Interviewer: What is the target?

Designer: It is 2-iminobutanoate/2-iminopropanoate deaminase from Aeromonas schubertii, possibly just one domain of it. The binder is a nanobody.

Interviewer: The target sequence is: MVAGGVKEQAEQCLKNIKAIIESVDHVIDDVVKVNVFLKNIEDIDAVNEVYATFFPGGVPARRIVGVSALPKDALVQIDVVVSNAEGTPPQA

The starting nanobody is: QVQLAESGGGLVQAGGSLRLSCAASGRTDSIDIQGWFRQAPGKERDFVAGIVVKTGFTYYADSVKGRFTITRDNYKNTLYLQMDSLKPEDTAVYYCKGEVLNYETGDFRNVWGQGTLVTVSS

Predicted starting complex, target first:
């Protein structure tokens, strides 16, 4: 079981992604697309609050997808595409 | 399908206040996030303030915290920016933005107003 509610899980996803991006000499501002996978689509507004703290300008293209299940019974999973990135886009 | 119209810009002396409005029309129930941006002459468009429409959660650029307040009247579908303690550095064209969810695809798209000029004289 992944600990915490959807906001805590979303925050952890984005923190992990930021760390991965920084490990390859990029910054969060280099993200051009964000995909959000939600077990419960009604959680979209809570995830938006967390998203806004990482991307207040709303620059990345964003997609929300409702899913029936996620690994480890998670409530949310996030992946990103980084502009001019080396290697595979991060996923948390 | 969603249209945004700003108003309330004008000339004001440093230390003064203005309130900007952004009226939304069309399919306004699909607006998830709204915000204010500004563009000074010769600069890129910068974030000012945002709000998550359904929860009322607000967030601000560091340069305006404590001076600007974003609010939204969900009955009128109107976004506001109260700007207090204005400085000449706040001079810019202010734009209203809406992030609109396409419920069929899950994609968001950005909708912008035409902008309203705010000039702060010293």
């Amino acid at each position: 079981m992944v600990a915490g509610g959807v906001k805590e899980q979303a925050e952890q996803c984005l923190k992990n992604i930021k760390a991965i991006i920084e490990s390859v000499d990029h910054v969060i501002d280099d993200v051009v697309k964000v995909n959000v996978f939600l077990k419960n689509i009604e959680d979209i507004d809570a995830v938006n609050e967390v998203y806004a703290t990482f991307f207040p300008g709303g620059v990345p293209a964003r997609r929300i997808v409702g899913v029936s299940a996620l690994p480890k019974d998670a409530l949310v999973q996030i992946d990103v595409v980084v502009s001019n990135a080396e290697g595979t886009p991060p996923q948390a | 399908q969603v249209q945004l119209a700003e108003s309330g810009g004008g000339l004001v002396q440093a230390g003064g206040s203005l309130r900007l409005s952004c009226a939304a029309s069309g399919r306004t129930d699909s607006i998830d996030i709204q915000g204010w941006f500004r563009q000074a002459p010769g600069k890129e468009r910068d974030f000012v303030a945002g709000i998550v429409v359904k929860t009322g959660f607000t967030y601000y650029a560091d340069s305006v915290k404590g001076r600007f307040t974003i609010t939204r009247d969900n009955y009128k579908n109107t976004l506001y920016l109260q700007m207090d303690s204005l400085k000449p550095e706040d001079t810019a064209v202010y734009y209203c933005k809406g992030e609109v969810l396409n419920y069929e695809t899950g994609d968001f798209r950005n909708v912008w107003g035409q902008g309203t000029l705010v000039t702060v004289s010293s």

Where do they meet?

Designer: The site spans a helical stretch of the target from Ile44 to Thr53, a loop from Pro56 to Gly58, and the strand residues Lys33 and Arg62 to Ile64. Numbering is sequential along each chain, with no antibody scheme. Every structure and outcome here is computed rather than measured.

Interviewer: Each round changes the incumbent, the best binder so far. Should Asp107Tyr, in CDR3, be avoided?

Designer: No, it boosts predicted binding and becomes the incumbent. The aspartate forms a salt bridge with the target's Arg63. Tyrosine instead packs against Arg63 and the target's Lys33, and hydrogen-bonds to that lysine. Those long side chains offer greasy stems as well as charges, which may suit a ring. The binder's Asp32 loses a hydrogen bond to the target's Asn48.

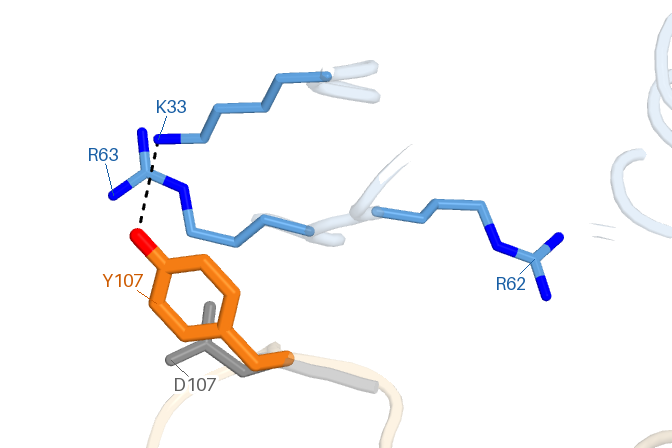
Asp107Tyr beside Lys33, Arg62 and Arg63, with the old side chain gray, the new one orange and target residues blue. Here and below, any dashes link polar atoms that lie close in one sampled model; the discussion ignores those that don't recur across predictions.

Interviewer: My colleague thinks Asn110Asp, also in CDR3, binds more poorly than the incumbent. Is that true?

Designer: No, it is predicted to bind more strongly, and it is kept. The residue merely goes from grazing the target's Gly58 to grazing its Val59, which explains little. Elsewhere, the binder's Ile33 and Phe57 pick up packing on the target's Tyr51 and Thr53, respectively, so the benefit may be indirect.

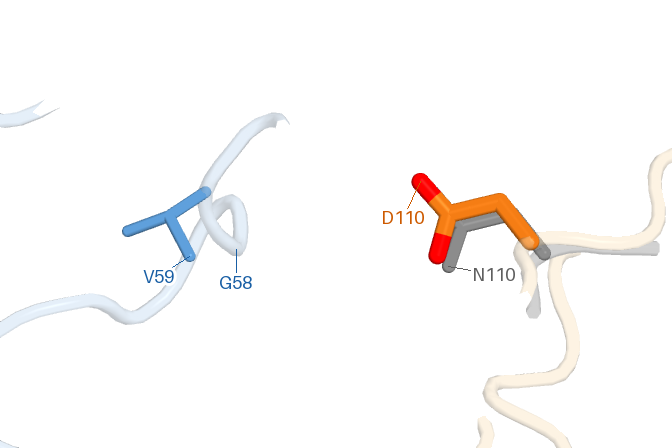
Asn110Asp with the target's Gly58 and Val59.

Interviewer: With Lys54Ser in CDR2, would the complex be more or less stable?

Designer: Less stable in the model, so lysine stays. It lies against the target's Asp45, whereas serine makes a hydrogen bond there. Neither that bond nor a new salt bridge from the binder's Asp32 to the target's Arg62 compensates. A long, positive side chain probably suits this acidic spot better.

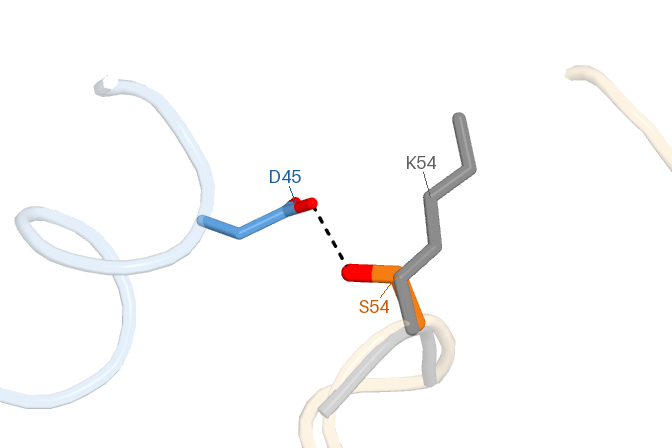
Lys54Ser with the target's Asp45.

Interviewer: What happens to binding with Tyr59Glu, in CDR2?

Designer: It is expected to go down. Tyrosine rests on the target's Ala52 and Pro56, while glutamate only brushes them and nearby Thr53. That largely nonpolar patch seems to favor a ring over a charge.

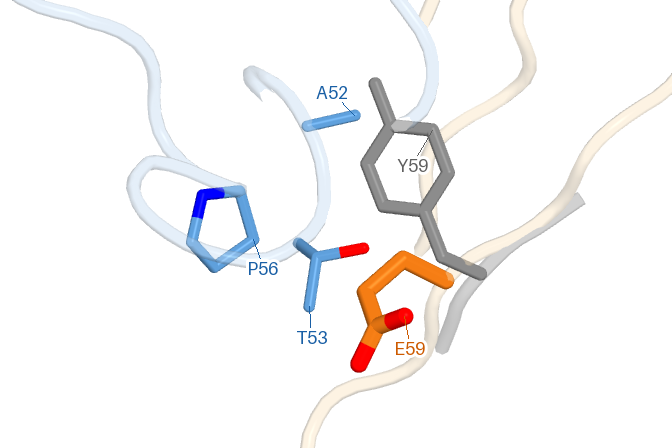
Tyr59Glu with the target's Ala52, Thr53 and Pro56.

Interviewer: Should we steer clear of Asp32His, in CDR1?

Designer: No, predicted binding improves, and this is the new incumbent. The aspartate sits close to the target's Asp45, negative against negative. Histidine removes that likely repulsion, hydrogen-bonds to Asp45 and packs on the target's Ile44. The binder's Val52 also gains contact with Asp45.

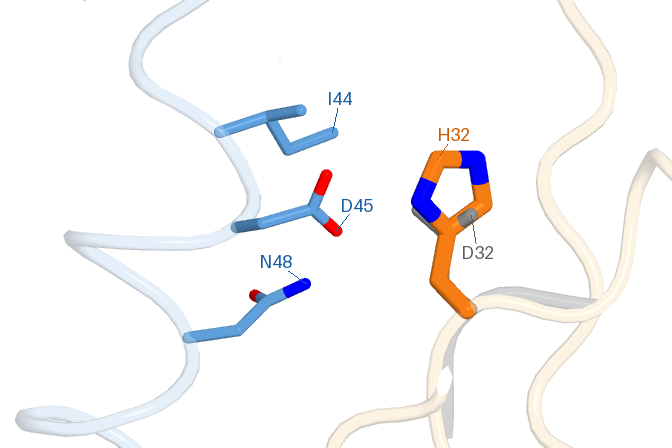
Asp32His with the target's Ile44, Asp45 and Asn48.

Interviewer: Is my colleague right that Phe108Val, in CDR3, weakens binding?

Designer: No, computed binding is comparable, and the incumbent stands. Phenylalanine packs against the target's Ile44, Arg62 and Ile64, with a backbone hydrogen bond to Arg62. Valine keeps all but the Ile44 contact. The bond from the binder's Tyr107 to the target's Lys33 also goes, apparently at little cost.

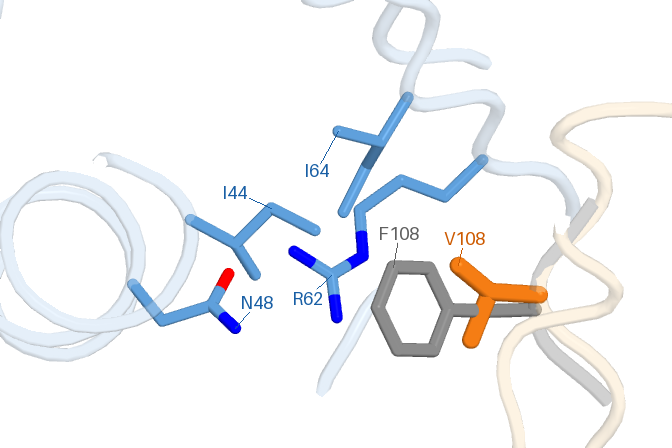
Phe108Val with the target's Ile44, Asn48, Arg62 and Ile64.

Interviewer: Would Leu101Ile, in CDR3, make the complex more or less stable?

Designer: About equally stable, by prediction, so leucine stays. Both isomers only skim the target's Ile44, suggesting a peripheral position. The binder's Lys54 and Tyr107 lose their respective contacts with the target's Asp45 and Lys33, without an evident penalty.

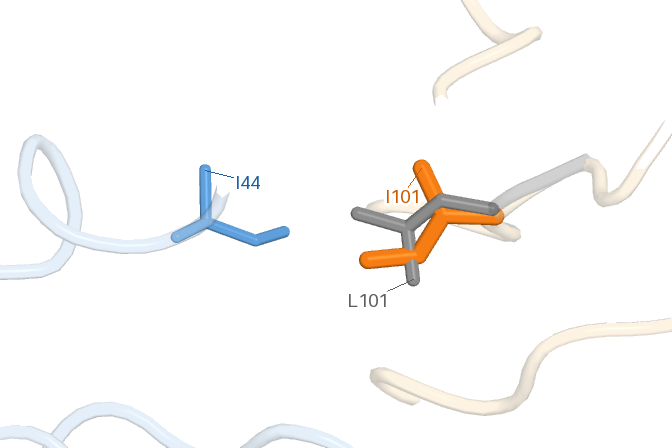
Leu101Ile with the target's Ile44.

Interviewer: What does Val52Arg, in CDR2, do to binding?

Designer: Predicted binding falls sharply. Valine nestles against Asp45, Asn48 and Glu49 on the target's helix. With arginine, the complex cannot be modelled reliably, so its contacts are unknown. A positive charge looks attractive beside two acids, but there may be no room for so long a side chain.

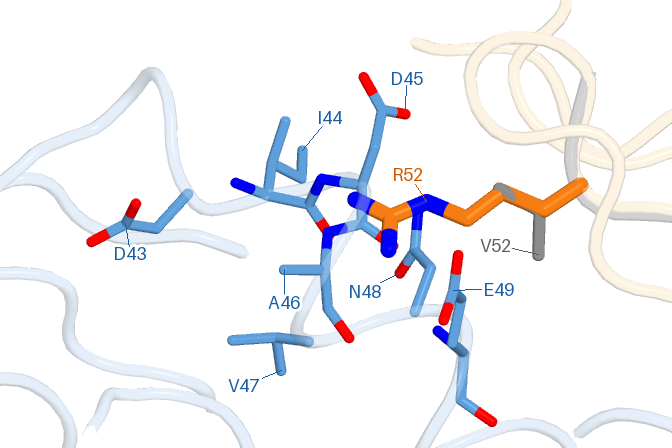
Val52Arg laid onto the earlier design's pose, with the target's Asp43 through Glu49.

Interviewer: Should Phe57Trp, in CDR2, be avoided?

Designer: Not necessarily; it is neutral in the prediction, and phenylalanine stays. Both rings lie on the target's Glu49 and Thr53, so the larger one seems to fit without adding anything.

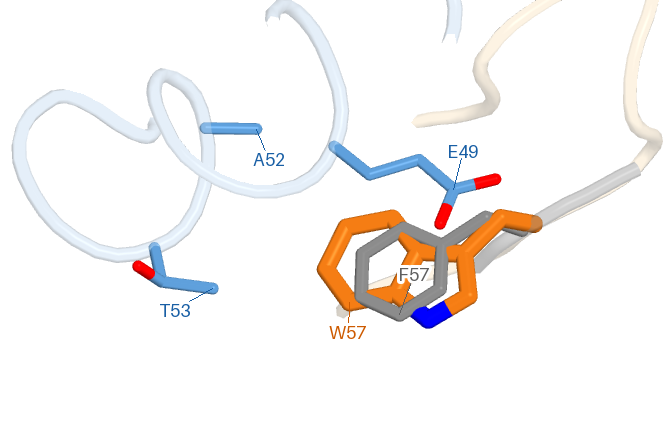
Phe57Trp with the target's Glu49, Ala52 and Thr53.

Interviewer: My colleague expects His32Tyr to bind more poorly than the incumbent. What is your opinion?

Designer: The two are predicted to bind comparably, so histidine remains. Tyrosine still packs on the target's Ile44 but gives up the hydrogen bond to Asp45, which the binder's Val52 also stops touching. The earlier gain at this position therefore probably owes more to shedding the negative charge, or covering Ile44, than to that bond.

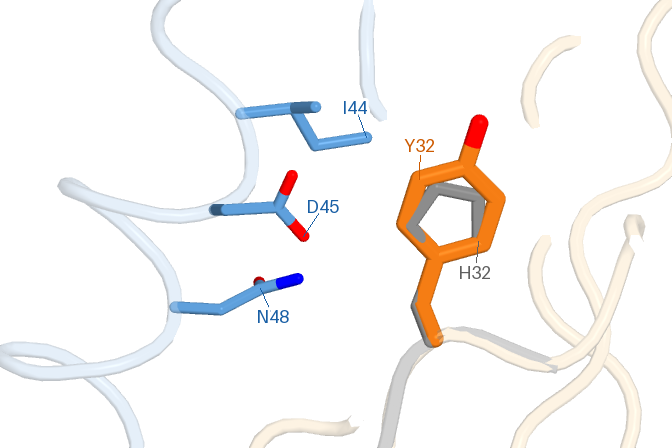
His32Tyr with the target's Ile44, Asp45 and Asn48.

Interviewer: If Val52Asp went in, would the complex be more or less stable?

Designer: Far less stable, the model says. Valine's packing on the helix disappears, and aspartate puts a negative charge near the target's Asp45. The bond from the binder's Tyr107 to the target's Lys33 is lost too. Aspartate is close to valine in size, so charge is the likelier problem here.

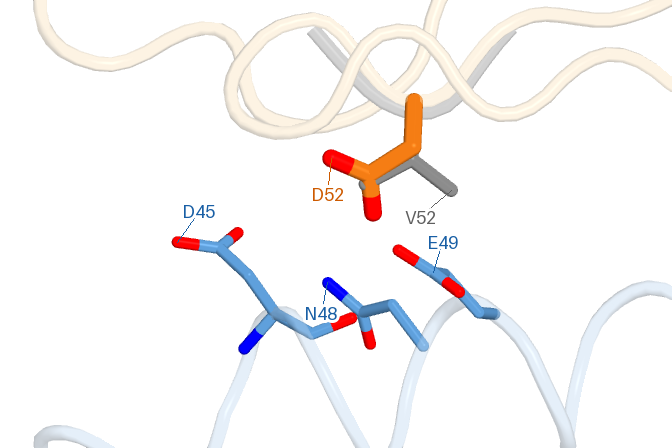
Val52Asp with the target's Asp45, Asn48 and Glu49.

Interviewer: And what happens with Val52Tyr?

Designer: Binding is expected to drop steeply. No dependable arrangement of the complex emerges to compare with valine's fit on the helix. Taken with arginine and aspartate, this suggests the position needs something both compact and nonpolar.

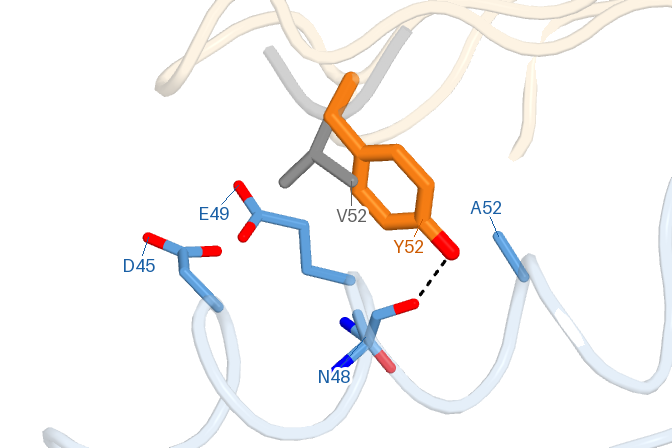
Val52Tyr with the target's Asp45, Asn48, Glu49 and Ala52.

Interviewer: Is Lys97Leu, in CDR3, a change to avoid?

Designer: Yes, predicted binding drops a long way. Lysine hydrogen-bonds to the backbone of the target's Gly57, while leucine makes no lasting contact with the target. Leucine is shorter and has no side-chain donor, which plausibly leaves that loop without an anchor.

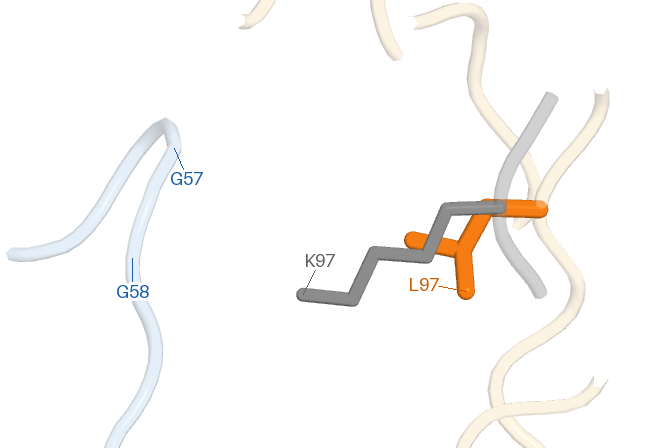
Lys97Leu with the target's Gly57 and Gly58.

Interviewer: Does Phe108Leu bind more poorly than the incumbent, as my colleague believes?

Designer: Yes, the prediction agrees with your colleague. Leucine keeps the backbone bond to the target's Arg62 and the packing on Arg62 and Ile64, but misses Ile44. So does valine, which is neutral, so that cannot be the whole explanation. Here the binder's His32 also loses its bond to the target's Asp45, but the contacts leave the cause uncertain.

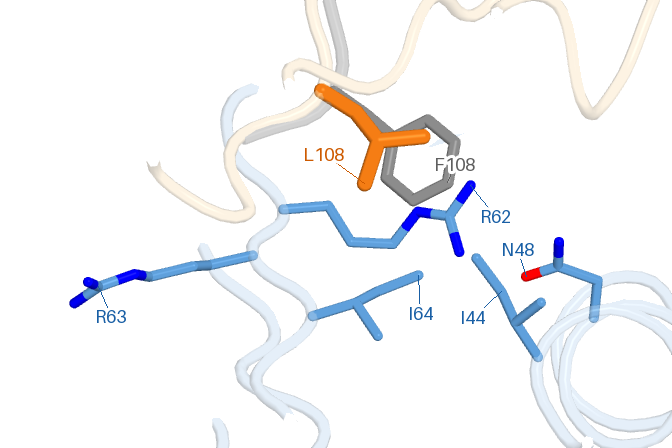
Phe108Leu with the target's Ile44, Asn48, Arg62, Arg63 and Ile64.

Interviewer: Would Phe57Leu leave the complex more or less stable?

Designer: Less stable, as modelled. Leucine touches the target's Glu49 but no longer its Thr53. The binder's His32 and Val52 lose their contacts with the target's Asp45, and its Thr105 loses a backbone hydrogen bond to the target's Arg63. Since tryptophan is tolerated, a broad aromatic face seems to matter.

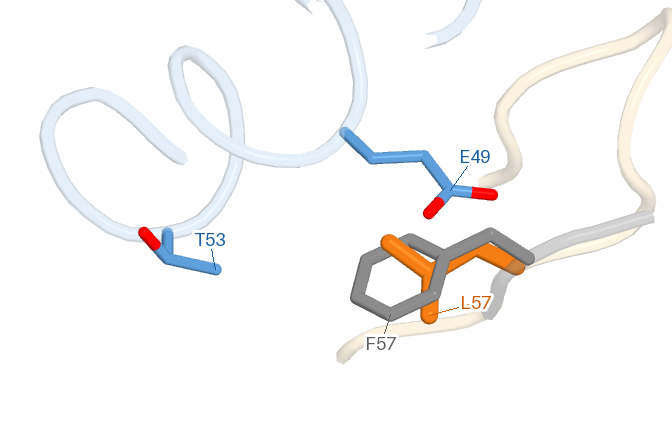
Phe57Leu with the target's Glu49 and Thr53.

Interviewer: How does binding respond to Glu99Tyr, in CDR3?

Designer: It is predicted to fall heavily. Glutamate forms a salt bridge with the target's Arg62, and the tyrosine variant yields no trustworthy model of the complex. The lost charge pair, the added bulk or both could be responsible.

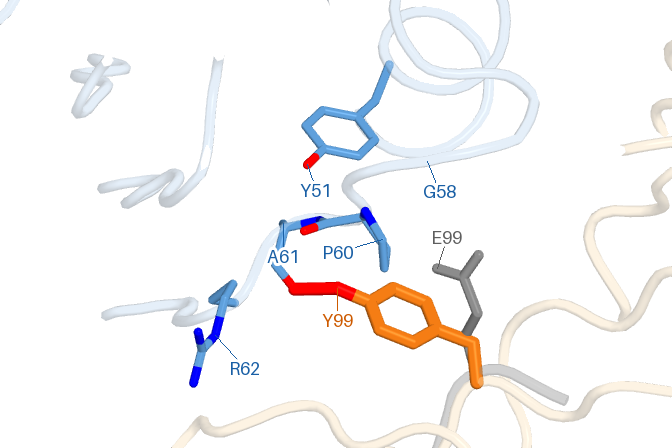
Glu99Tyr with the target's Tyr51, Gly58, Pro60, Ala61 and Arg62.

Interviewer: Should Phe108Glu be avoided?

Designer: Yes, computed binding drops. Glutamate keeps the backbone bond and the packing on the target's Arg62 and Ile64, and adds a salt bridge to Arg62, but loses Ile44. The binder's His32 trades the target's Ile44 and Asp45 for a bond to Asn48. The binder's Ile33 leaves the target's Tyr51, while its Leu101 gains packing on Ile64. The new charge pair apparently cannot pay for this rearrangement beside a partly greasy patch.

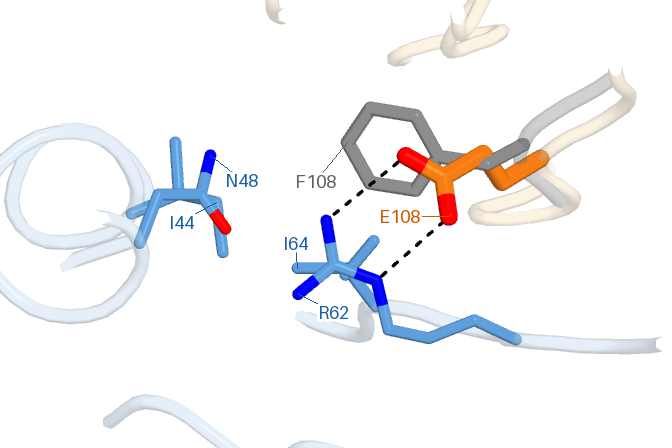
Phe108Glu with the target's Ile44, Asn48, Arg62 and Ile64.

Interviewer: Which design comes out best overall?

Designer: Asp32His+Asp107Tyr+Asn110Asp, which is predicted to bind far better than the start, with a confidently modelled interface. Its sequence is: QVQLAESGGGLVQAGGSLRLSCAASGRTDSIHIQGWFRQAPGKERDFVAGIVVKTGFTYYADSVKGRFTITRDNYKNTLYLQMDSLKPEDTAVYYCKGEVLNYETGYFRDVWGQGTLVTVSS

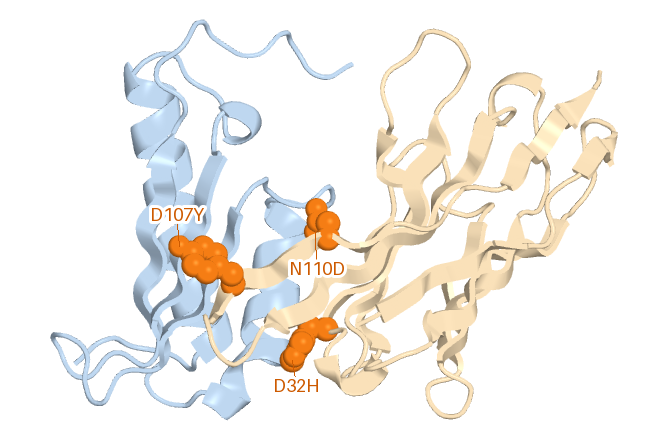
The whole final complex, target pale blue and binder pale orange, with side chains that differ from the start as orange spheres.

Interviewer: So what does this target want from a binder?

Designer: The predictions most strongly favor keeping three binder residues: a compact, nonpolar Val52 against the target's helix, Lys97 bonding to the backbone of its Gly57, and Glu99 pairing with its Arg62.

They also favor rings at binder positions 32, 57, 59 and 107, covering the target's Ile44, Glu49 and Thr53, Ala52 and Pro56, and Arg63, respectively. In the binder, lysine is preferred to serine at 54 and aspartate to asparagine at 110. Phenylalanine or valine serves at 108, where CDR3 pairs with the backbone of the target's strand.

They disfavor acids near the target's Asp45, bulk or charge at binder position 52, leucine at 57 or 108, and glutamate at 59 or 108, even where it offers an extra salt bridge.